Designing a minibinder against a bacterial VOC domain protein

The binder covers a broad surface of a bacterial VOC domain-containing protein, made mostly of β-strands and bordered by loops and a short helix. Aromatic and aliphatic side chains fill the middle of this surface, with polar and charged groups scattered around them. The binder is a 93-residue miniprotein with three helices.

Target sequence: MKVNSLYVAAKDFERAKICYTETIFQKSPDIETDRFVFFDLNGFLFGIFNPTITGEEITYGNNAVPTIEVDDVDAQYKRLTDAGLKSIMPPQDVNGTRIAQIEDTEGNTLEFYQWNK

Starting binder sequence: SSAEARRTARQRGELLALLDGFEAEVKANKYLSRLHLKYILADIDVLREAAKTGDGRLLNVIRQVLVFVKAGYARATWKARNRAARAAGRPPS

Folding the sequences together gives this model.
């Protein structure tokens, strides 16, 4: 089990890009699209994304999502939901990747993924 | 080193194949809006171009970013499928 990244939603994506690029990290994004940027911080990725296109309701100041690679997403999801944690998204296949989302007891989103065998 | 170059070439080929496979799935998606699909396809195009010339470090970064794009796609698709299932009186999947 390894936490590989964290991402946050930006209320103002251009302002956030400038802040992280010029002030916080003082480096350019390693990957940039119109929807997101990712910074490689010595092997840990920090992402900022624009949620406007998805239409998702976002709580600004409380929207960080850790991404956790596991060996078996289905086993992890079942263990956590059997323990009473809320499902945000049950395991889904996307072309060789299996992904699930769970809410902790505090309302925070945890994202689990595996590369399929 | 030539061993490192071979590893990077293998890594690149695998990643480009993963991007092509995901692109095909996105193009076949019948639940998301045209605009949403357009942005996901644009993200894939950016990742593909970066993968063509990236070094091993950047190829690892792109592979992880691809998981992020897939996760957003999966959640949006699942929500749209669930809305469609409820409208038709079927359980979510």
């Amino acid at each position: 089990m390894k936490v590989n990244s964290l991402y946050v939603a930006a209320k103002d994506f251009e302002r956030a890009k400038i802040c992280y690029t010029e002030t916080i990290f003082q480096k350019s994004p390693d990957i940039e699209t119109d929807r997101f940027v990712f910074f490689d911080l010595n092997g840990f990725l920090f992402g900022i994304f624009n949620p406007t296109i998805t239409g998702e309701e976002i709580t600004y100041g409380n929207n960080a999502v850790p991404t956790i690679e596991v060996d078996d997403v289905d086993a992890q999801y079942k263990r956590l939901t059997d323990a009473g944690l809320k499902s945000i998204m049950p395991p889904q296949d996307v072309n060789g990747t299996r992904i699930a989302q769970i809410e902790d007891t505090e309302g925070n989103t945890l994202e689990f993924y595996q590369w399929n065998k | 080193s030539s061993a490192e170059a071979r590893r990077t070439a293998r890594q690149r080929g695998e990643l480009l194949a993963l991007l092509d496979g995901f692109e095909a799935e996105v193009k076949a998606n019948k639940y998301l809006s045209r605009l949403h699909l357009k942005y996901i396809l644009a993200d894939i195009d950016v990742l593909r171009e970066a993968a063509k010339t990236g070094d091993g470090r950047l190829l690892n970064v792109i592979r992880q970013v691809l998981v992020f794009v897939k996760a957003g796609y999966a959640r949006a698709t699942w929500k749209a499928r669930n809305r469609a299932a409820r409208a038709a009186g079927r359980p979510p999947s």

Every structure and every verdict on binding here is computed, and none has been measured. Each variant is built on the best design so far, called the template, and compared with it. All substitutions are in the binder.

What does L58F do in helix 3? The variant ranks lower. The leucine rests against the target's I31, and the phenylalanine touches both I31 and D30. Meanwhile, the binder's neighboring R57 loses its salt bridge to D30, so the larger ring may gain its contact at the expense of a charge pair.

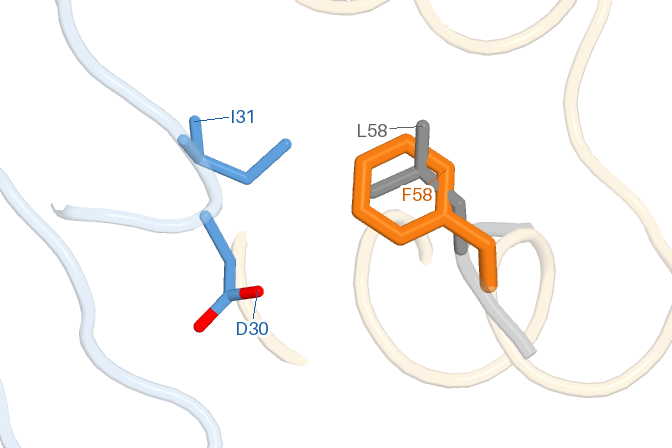
L58F beside target D30 and I31, with the old side chain in gray, the new one in orange and target residues in blue. Here and below, any dashes link polar atoms that lie close in one sampled model; the text follows the consensus of the predictions, so the two can differ.

How does R57F, one position earlier, compare? It is predicted to bind more weakly. The arginine forms salt bridges with the target's D30 and D40, whereas the variant cannot be placed on the target with confidence. An uncharged ring is probably a poor partner for these carboxylates.

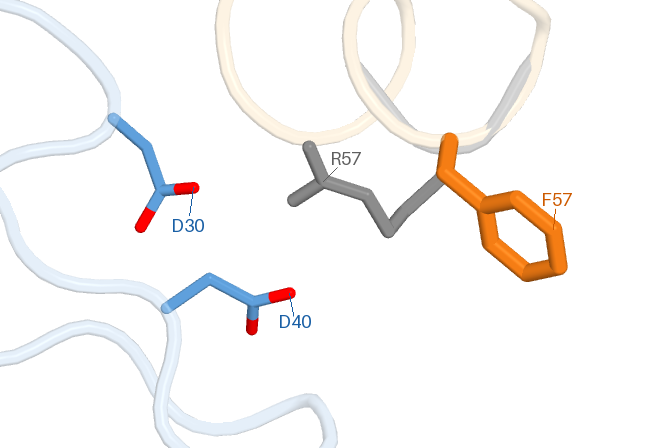
R57F with target D30 and D40.

What happens when helix 3 takes L58Q, I62N and K70P together? The predicted effect is negative. L58 and I62 both lie against the target's I31. Their polar replacements largely give this up, with Q58 hydrogen bonding to the target's D30 backbone and N62 only grazing I31. Proline loses the lysine's hydrogen bonds to target V94, N95 and T97, and tends to distort helices. The binder shifts on the surface, and any of these changes could be responsible.

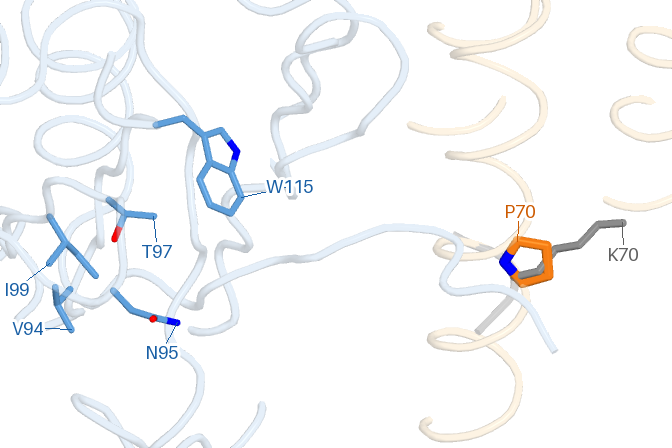
K70P with target V94, N95, T97, I99 and W115.

What is the effect of R63F in helix 3? It is predicted to weaken binding. The arginine lies against the target's W115, but the phenylalanine finds no lasting contact. A long, flexible, cationic side chain may meet this tryptophan more easily than a rigid ring can.

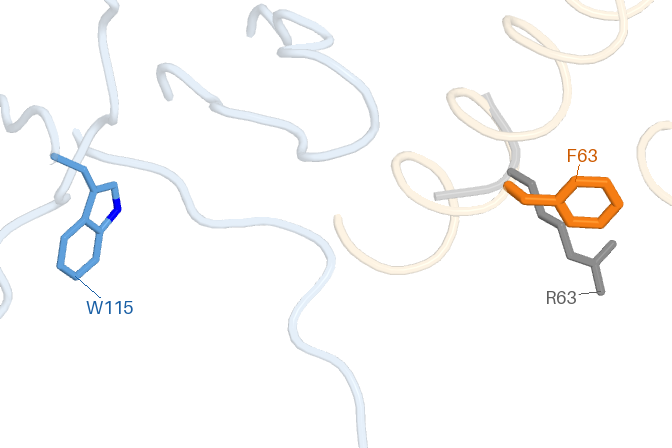
R63F with target W115.

And R63I combined with F68K? This variant is expected to be a weaker binder. Isoleucine also fails to hold the target's W115. In the middle of helix 3, F68 sits among target Y7, F36, F38 and F49, while lysine keeps only Y7 and F38 and adds a hydrogen bond to S5. A charge in this aromatic pocket is likely costly, though its effect cannot be separated from that of R63I.

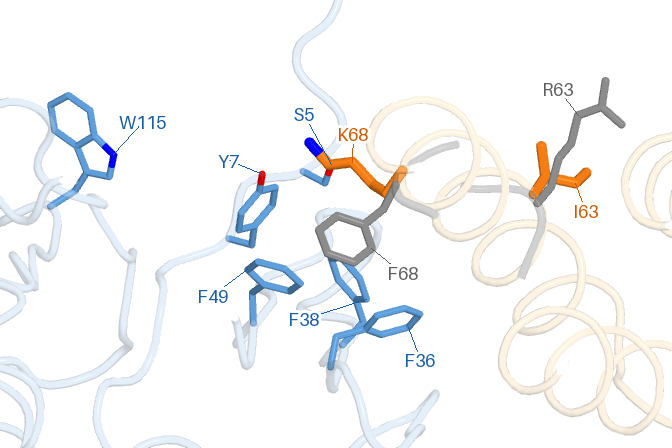
F68K and R63I with target S5, Y7, F36, F38, F49 and W115.

How does V65I fare in helix 3? It ranks lower. Valine and isoleucine both contact the target's I31, F36 and F38, but the binder's L47 loses its own contact with I31. The extra carbon may nudge the helices out of a close fit, although the contacts offer only weak evidence for this.

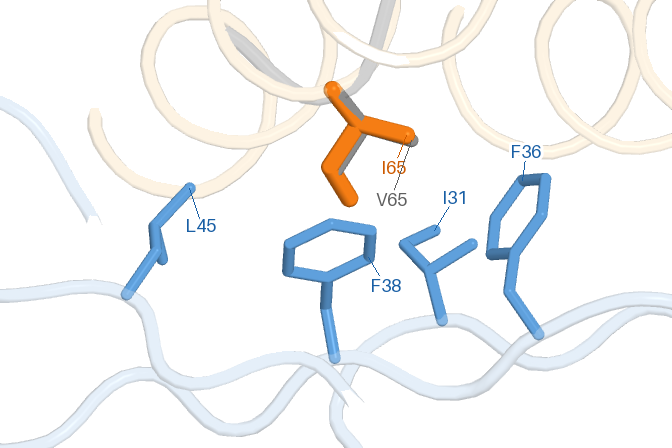
V65I with target I31, F36, F38 and L45.

What comes of Y39H, W78Y and A88S? The ranking is essentially unchanged, and the template stays. In helix 2, histidine keeps the tyrosine's contacts with target R35 and I53. In helix 3, Y78 retains the tryptophan's contacts with target M89 and P90 but loses I88 and Q92, and position 88 has no lasting contact in either form. The binder's Q64 gains a hydrogen bond to target Y113, so small gains and losses may cancel.

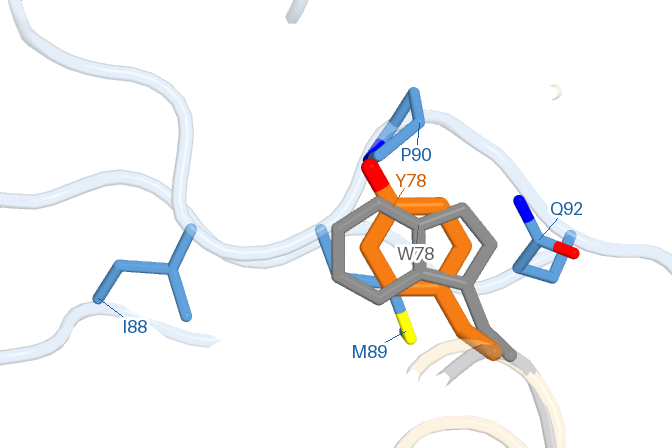
W78Y with target I88, M89, P90 and Q92.

Further along helix 3, what does R81Y do? The predicted effect is negative. Arginine hydrogen bonds to the target's Q92, and tyrosine makes no stable contact. The binder's helix 1 also loses packing against target V94 and W115, suggesting that the arginine helps to seat this side of the interface.

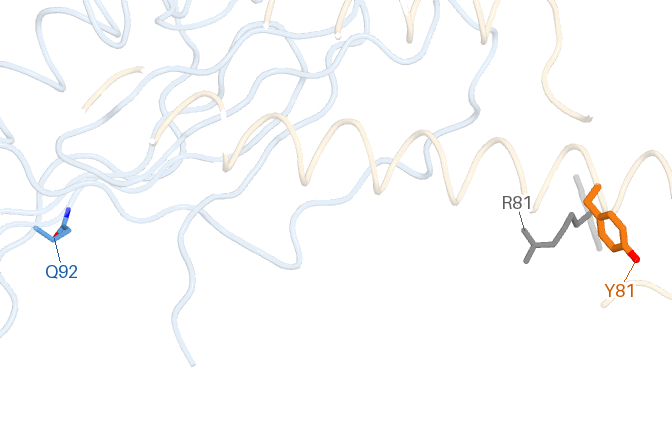
R81Y with target Q92.

What about D43F with V61T? The pair is predicted to bind far more weakly, and no reliable bound arrangement emerges. In the template, D43 of helix 2 hydrogen bonds to target T33, touches F36 and forms a salt bridge with R35, while V61 of helix 3 lies against target D40 and L45. Phenylalanine cannot supply those polar bonds, and threonine makes a nonpolar side chain polar. Either could contribute.

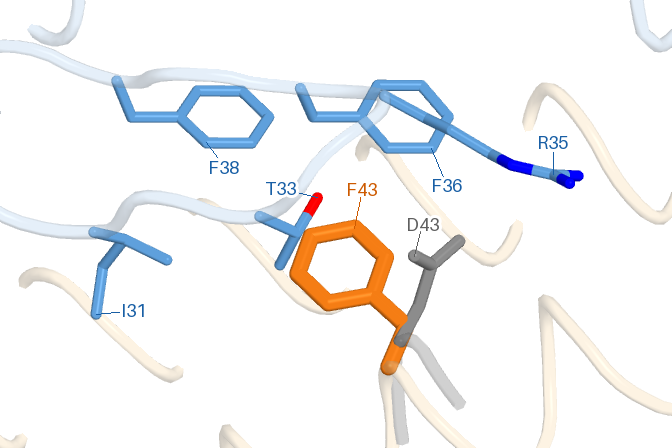
D43F with target I31, T33, R35, F36 and F38.

How do D43N, F68Y and W78Y work together? The variant ranks much lower, again without a confident placement. Asparagine removes the charge that pairs with the target's R35, and Y68 would bring a hydroxyl into the target's aromatic pocket. Since W78Y is tolerated in an earlier combination, suspicion falls on the other substitutions, though neither is isolated.

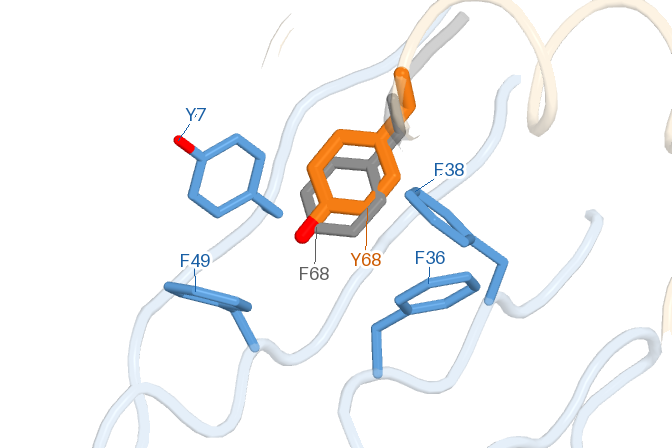
F68Y with target Y7, F36, F38 and F49.

What does Y39H do alone? Predicted binding is about the same, so the substitution is not kept. Histidine meets the target's R35 and I53 just as tyrosine does, which suggests that this spot does not need the larger ring.

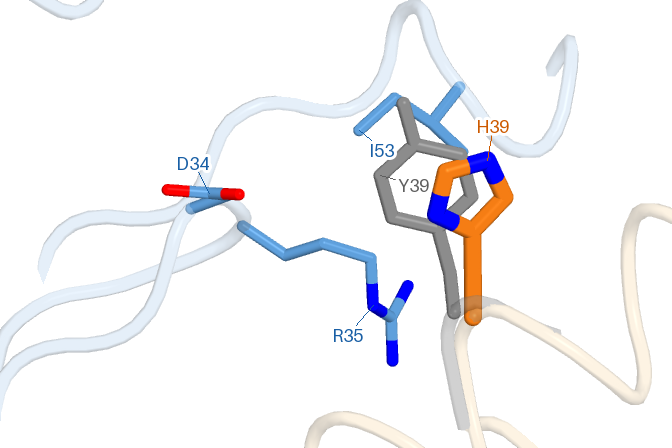
Y39H with target D34, R35 and I53.

What follows from L18G and R81V? They are predicted to weaken binding. L18 in helix 1 touches the target's W115 and makes a backbone hydrogen bond to N95, and glycine keeps neither. Valine cannot replace the arginine's hydrogen bond to target Q92. The binder's F22 and E25 also lose contact with target V94. Glycine may loosen helix 1, but R81Y alone produces similar losses, so the cause is uncertain.

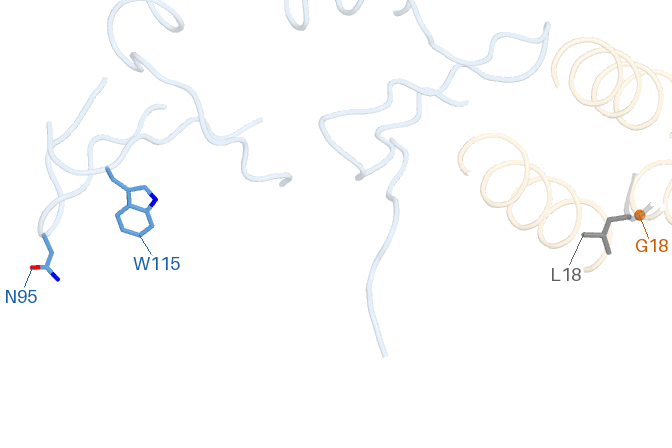
L18G with target N95 and W115.

How does R75A in helix 3 compare with the template? It is expected to be a weaker binder. Arginine lies along the target's M89 and hydrogen bonds to Q101, and alanine reaches neither. Helix 1 again loses packing on target V94 and W115. The site appears to favor a long side chain with a polar tip.

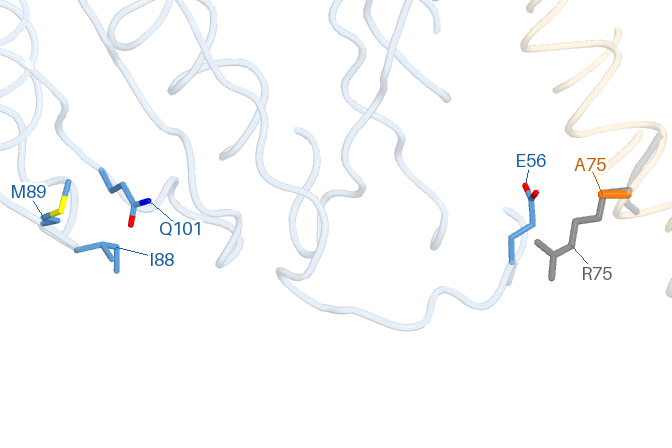
R75A with target E56, I88, M89 and Q101.

What is the result of K70Q in helix 3? The variant is predicted to bind more tightly and becomes the template. Like lysine, glutamine hydrogen bonds to the target's V94 backbone and T97, but it trades a bond to the N95 backbone for packing and hydrogen bonding with that residue's side chain. The binder's F22 gains contact with N95, and its R75 forms a salt bridge with target E111. A neutral amide, able both to donate and to accept hydrogen bonds, may suit this uncharged turn better.

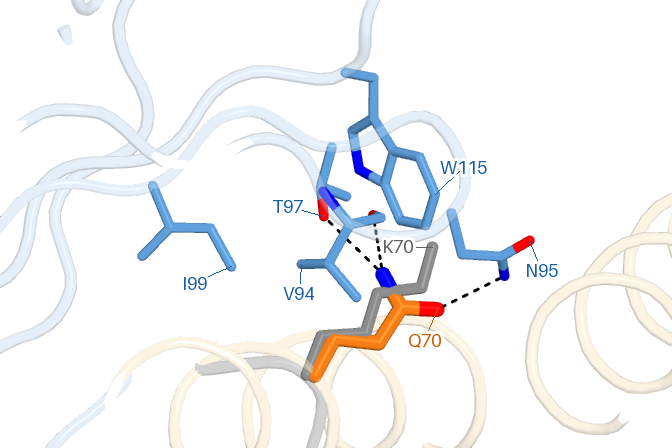
K70Q with target V94, N95, T97, I99 and W115.

On this template, what do Y39N, A50Q and Q64E do? The predicted effect is positive, and all three are carried forward. In helix 2, asparagine keeps the tyrosine's contacts with target R35 and I53. Where A50 only brushes target I31, glutamine hydrogen bonds to the D30 backbone. In helix 3, E64 keeps the glutamine's contact with target L45 and hydrogen bond to Y113, but loses N4 and sits near the like-charged target E69. The new backbone bond is a plausible benefit, but the gain belongs to the set.

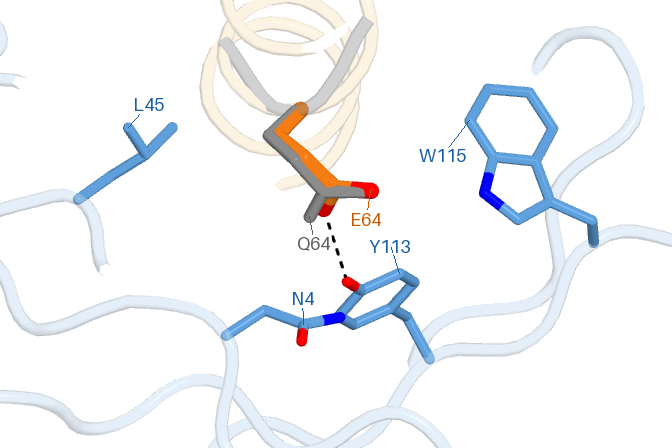
Q64E with target N4, L45, Y113 and W115.

What happens with I40L, A71L and K79E? The variant is expected to be a far weaker binder. Position 40 in helix 2 only skims the target's R35 with either side chain. In helix 3, A71 touches target I99, and leucine extends to E111 as well, possibly crowding the site. K79E removes a salt bridge to target E56, and the binder's R75 loses the bridge it makes to E56 in the template. Crowding and charge reversal are both credible causes.

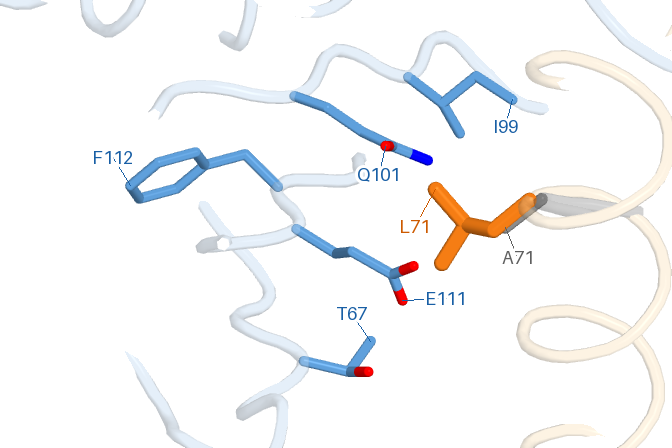
A71L with target T67, I99, Q101, E111 and F112.

How does the pairing of A24R and V69L fare? It ranks higher and becomes the template. Position 24 in helix 1 has no lasting target contact before or after. In helix 3, V69 packs against the target's F36, while leucine only lightly touches F36 and R35. The binder's D43 regains packing on target T33, but the contacts do little to explain the gain. Leucine's greater preference for helices might contribute.

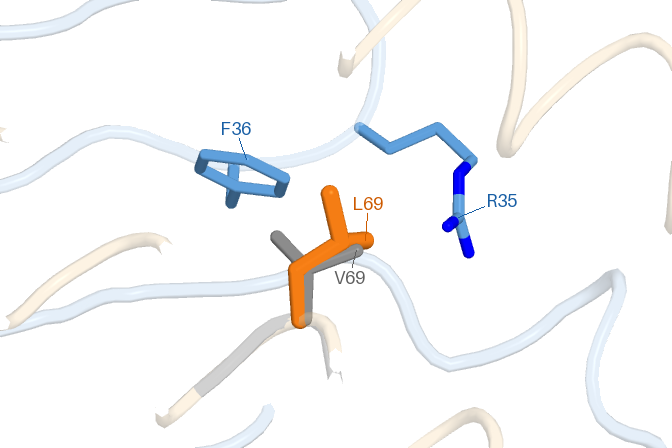
V69L with target R35 and F36.

What do G21Q, N39W and V67M bring? The predicted effect is strongly negative. Q21 in helix 1 hydrogen bonds to target N95, which glycine scarcely touches. W39 spreads from target R35 to D34 and I53, and M67 in helix 3 adds target T97 and I99 to the valine's Y113 and W115. However, the binder's L35 and H36 lose contact with I53. The added bulk may displace an existing fit, with no single substitution clearly at fault.

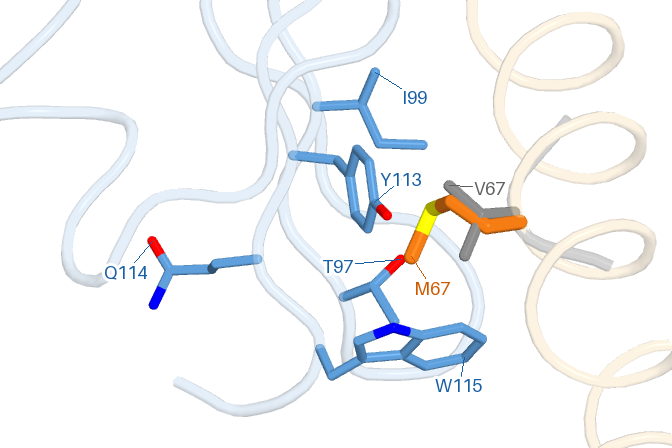
V67M with target T97, I99, Y113, Q114 and W115.

What is the outcome of V65K, A74S and R75H in helix 3? The variant ranks far lower, and its position on the target is uncertain. V65K would put a charge against the target's nonpolar I31, F36 and F38, and A74S adds a hydroxyl beside target M89. Histidine is probably too short to replace the arginine's links to target E56 and Q101. Each change could hurt.

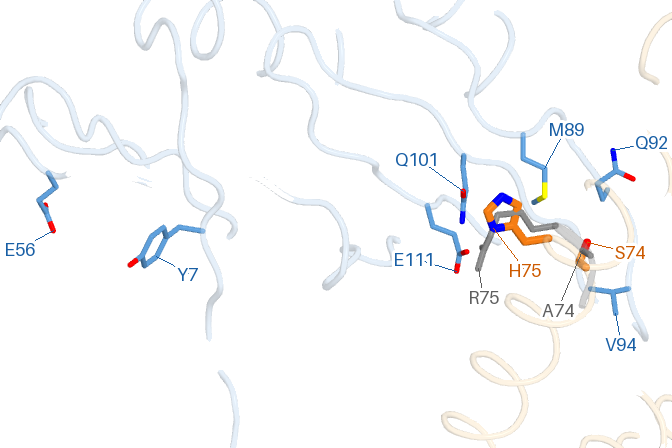
R75H and A74S with target Y7, E56, M89, Q92, V94, Q101 and E111.

The best design overall is the template carrying A24R, Y39N, A50Q, Q64E, V69L and K70Q. It is predicted to bind far more tightly than the starting design, and its interface is modelled with confidence.

Final binder sequence: SSAEARRTARQRGELLALLDGFEREVKANKYLSRLHLKNILADIDVLREQAKTGDGRLLNVIREVLVFLQAGYARATWKARNRAARAAGRPPS

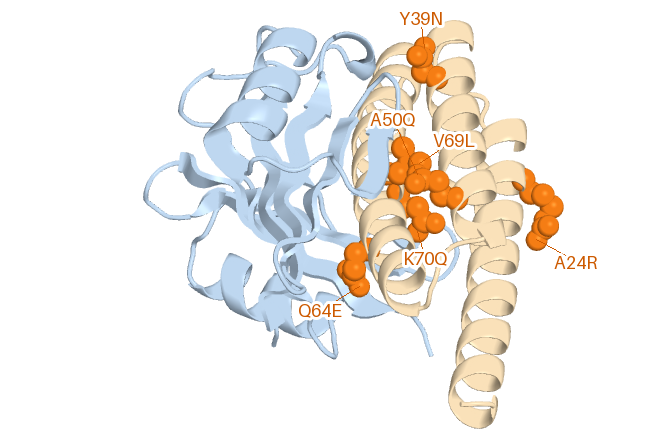
The final complex, with the target in pale blue, the binder in pale orange and side chains that differ from the start as orange spheres.

So what does this target want from a binder? The predictions favor a closely fitted nonpolar center on helix 3, with F68 in the target's aromatic pocket, V65 against target I31, F36 and F38, and compact V67 and A71 nearby. On one flank, they favor D43 opposite target R35 and R57 opposite target D30 and D40. On the other, they favor a glutamine at 70 for the target's V94, N95 and T97, with arginines at 63, 75 and 81 reaching target W115, Q101 and Q92. The binder's L18, F22 and E25 support that flank from helix 1, and its positions 39 and 78 tolerate smaller side chains.

The predictions disfavor replacing those arginines with rings or short side chains, and enlarging L58 or V65. With less certainty, because the substitutions come in groups, they also disfavor charge or extra bulk in the nonpolar center, removal of the charge at 43, proline in helix 3 and an acid at 79 facing the target's E56.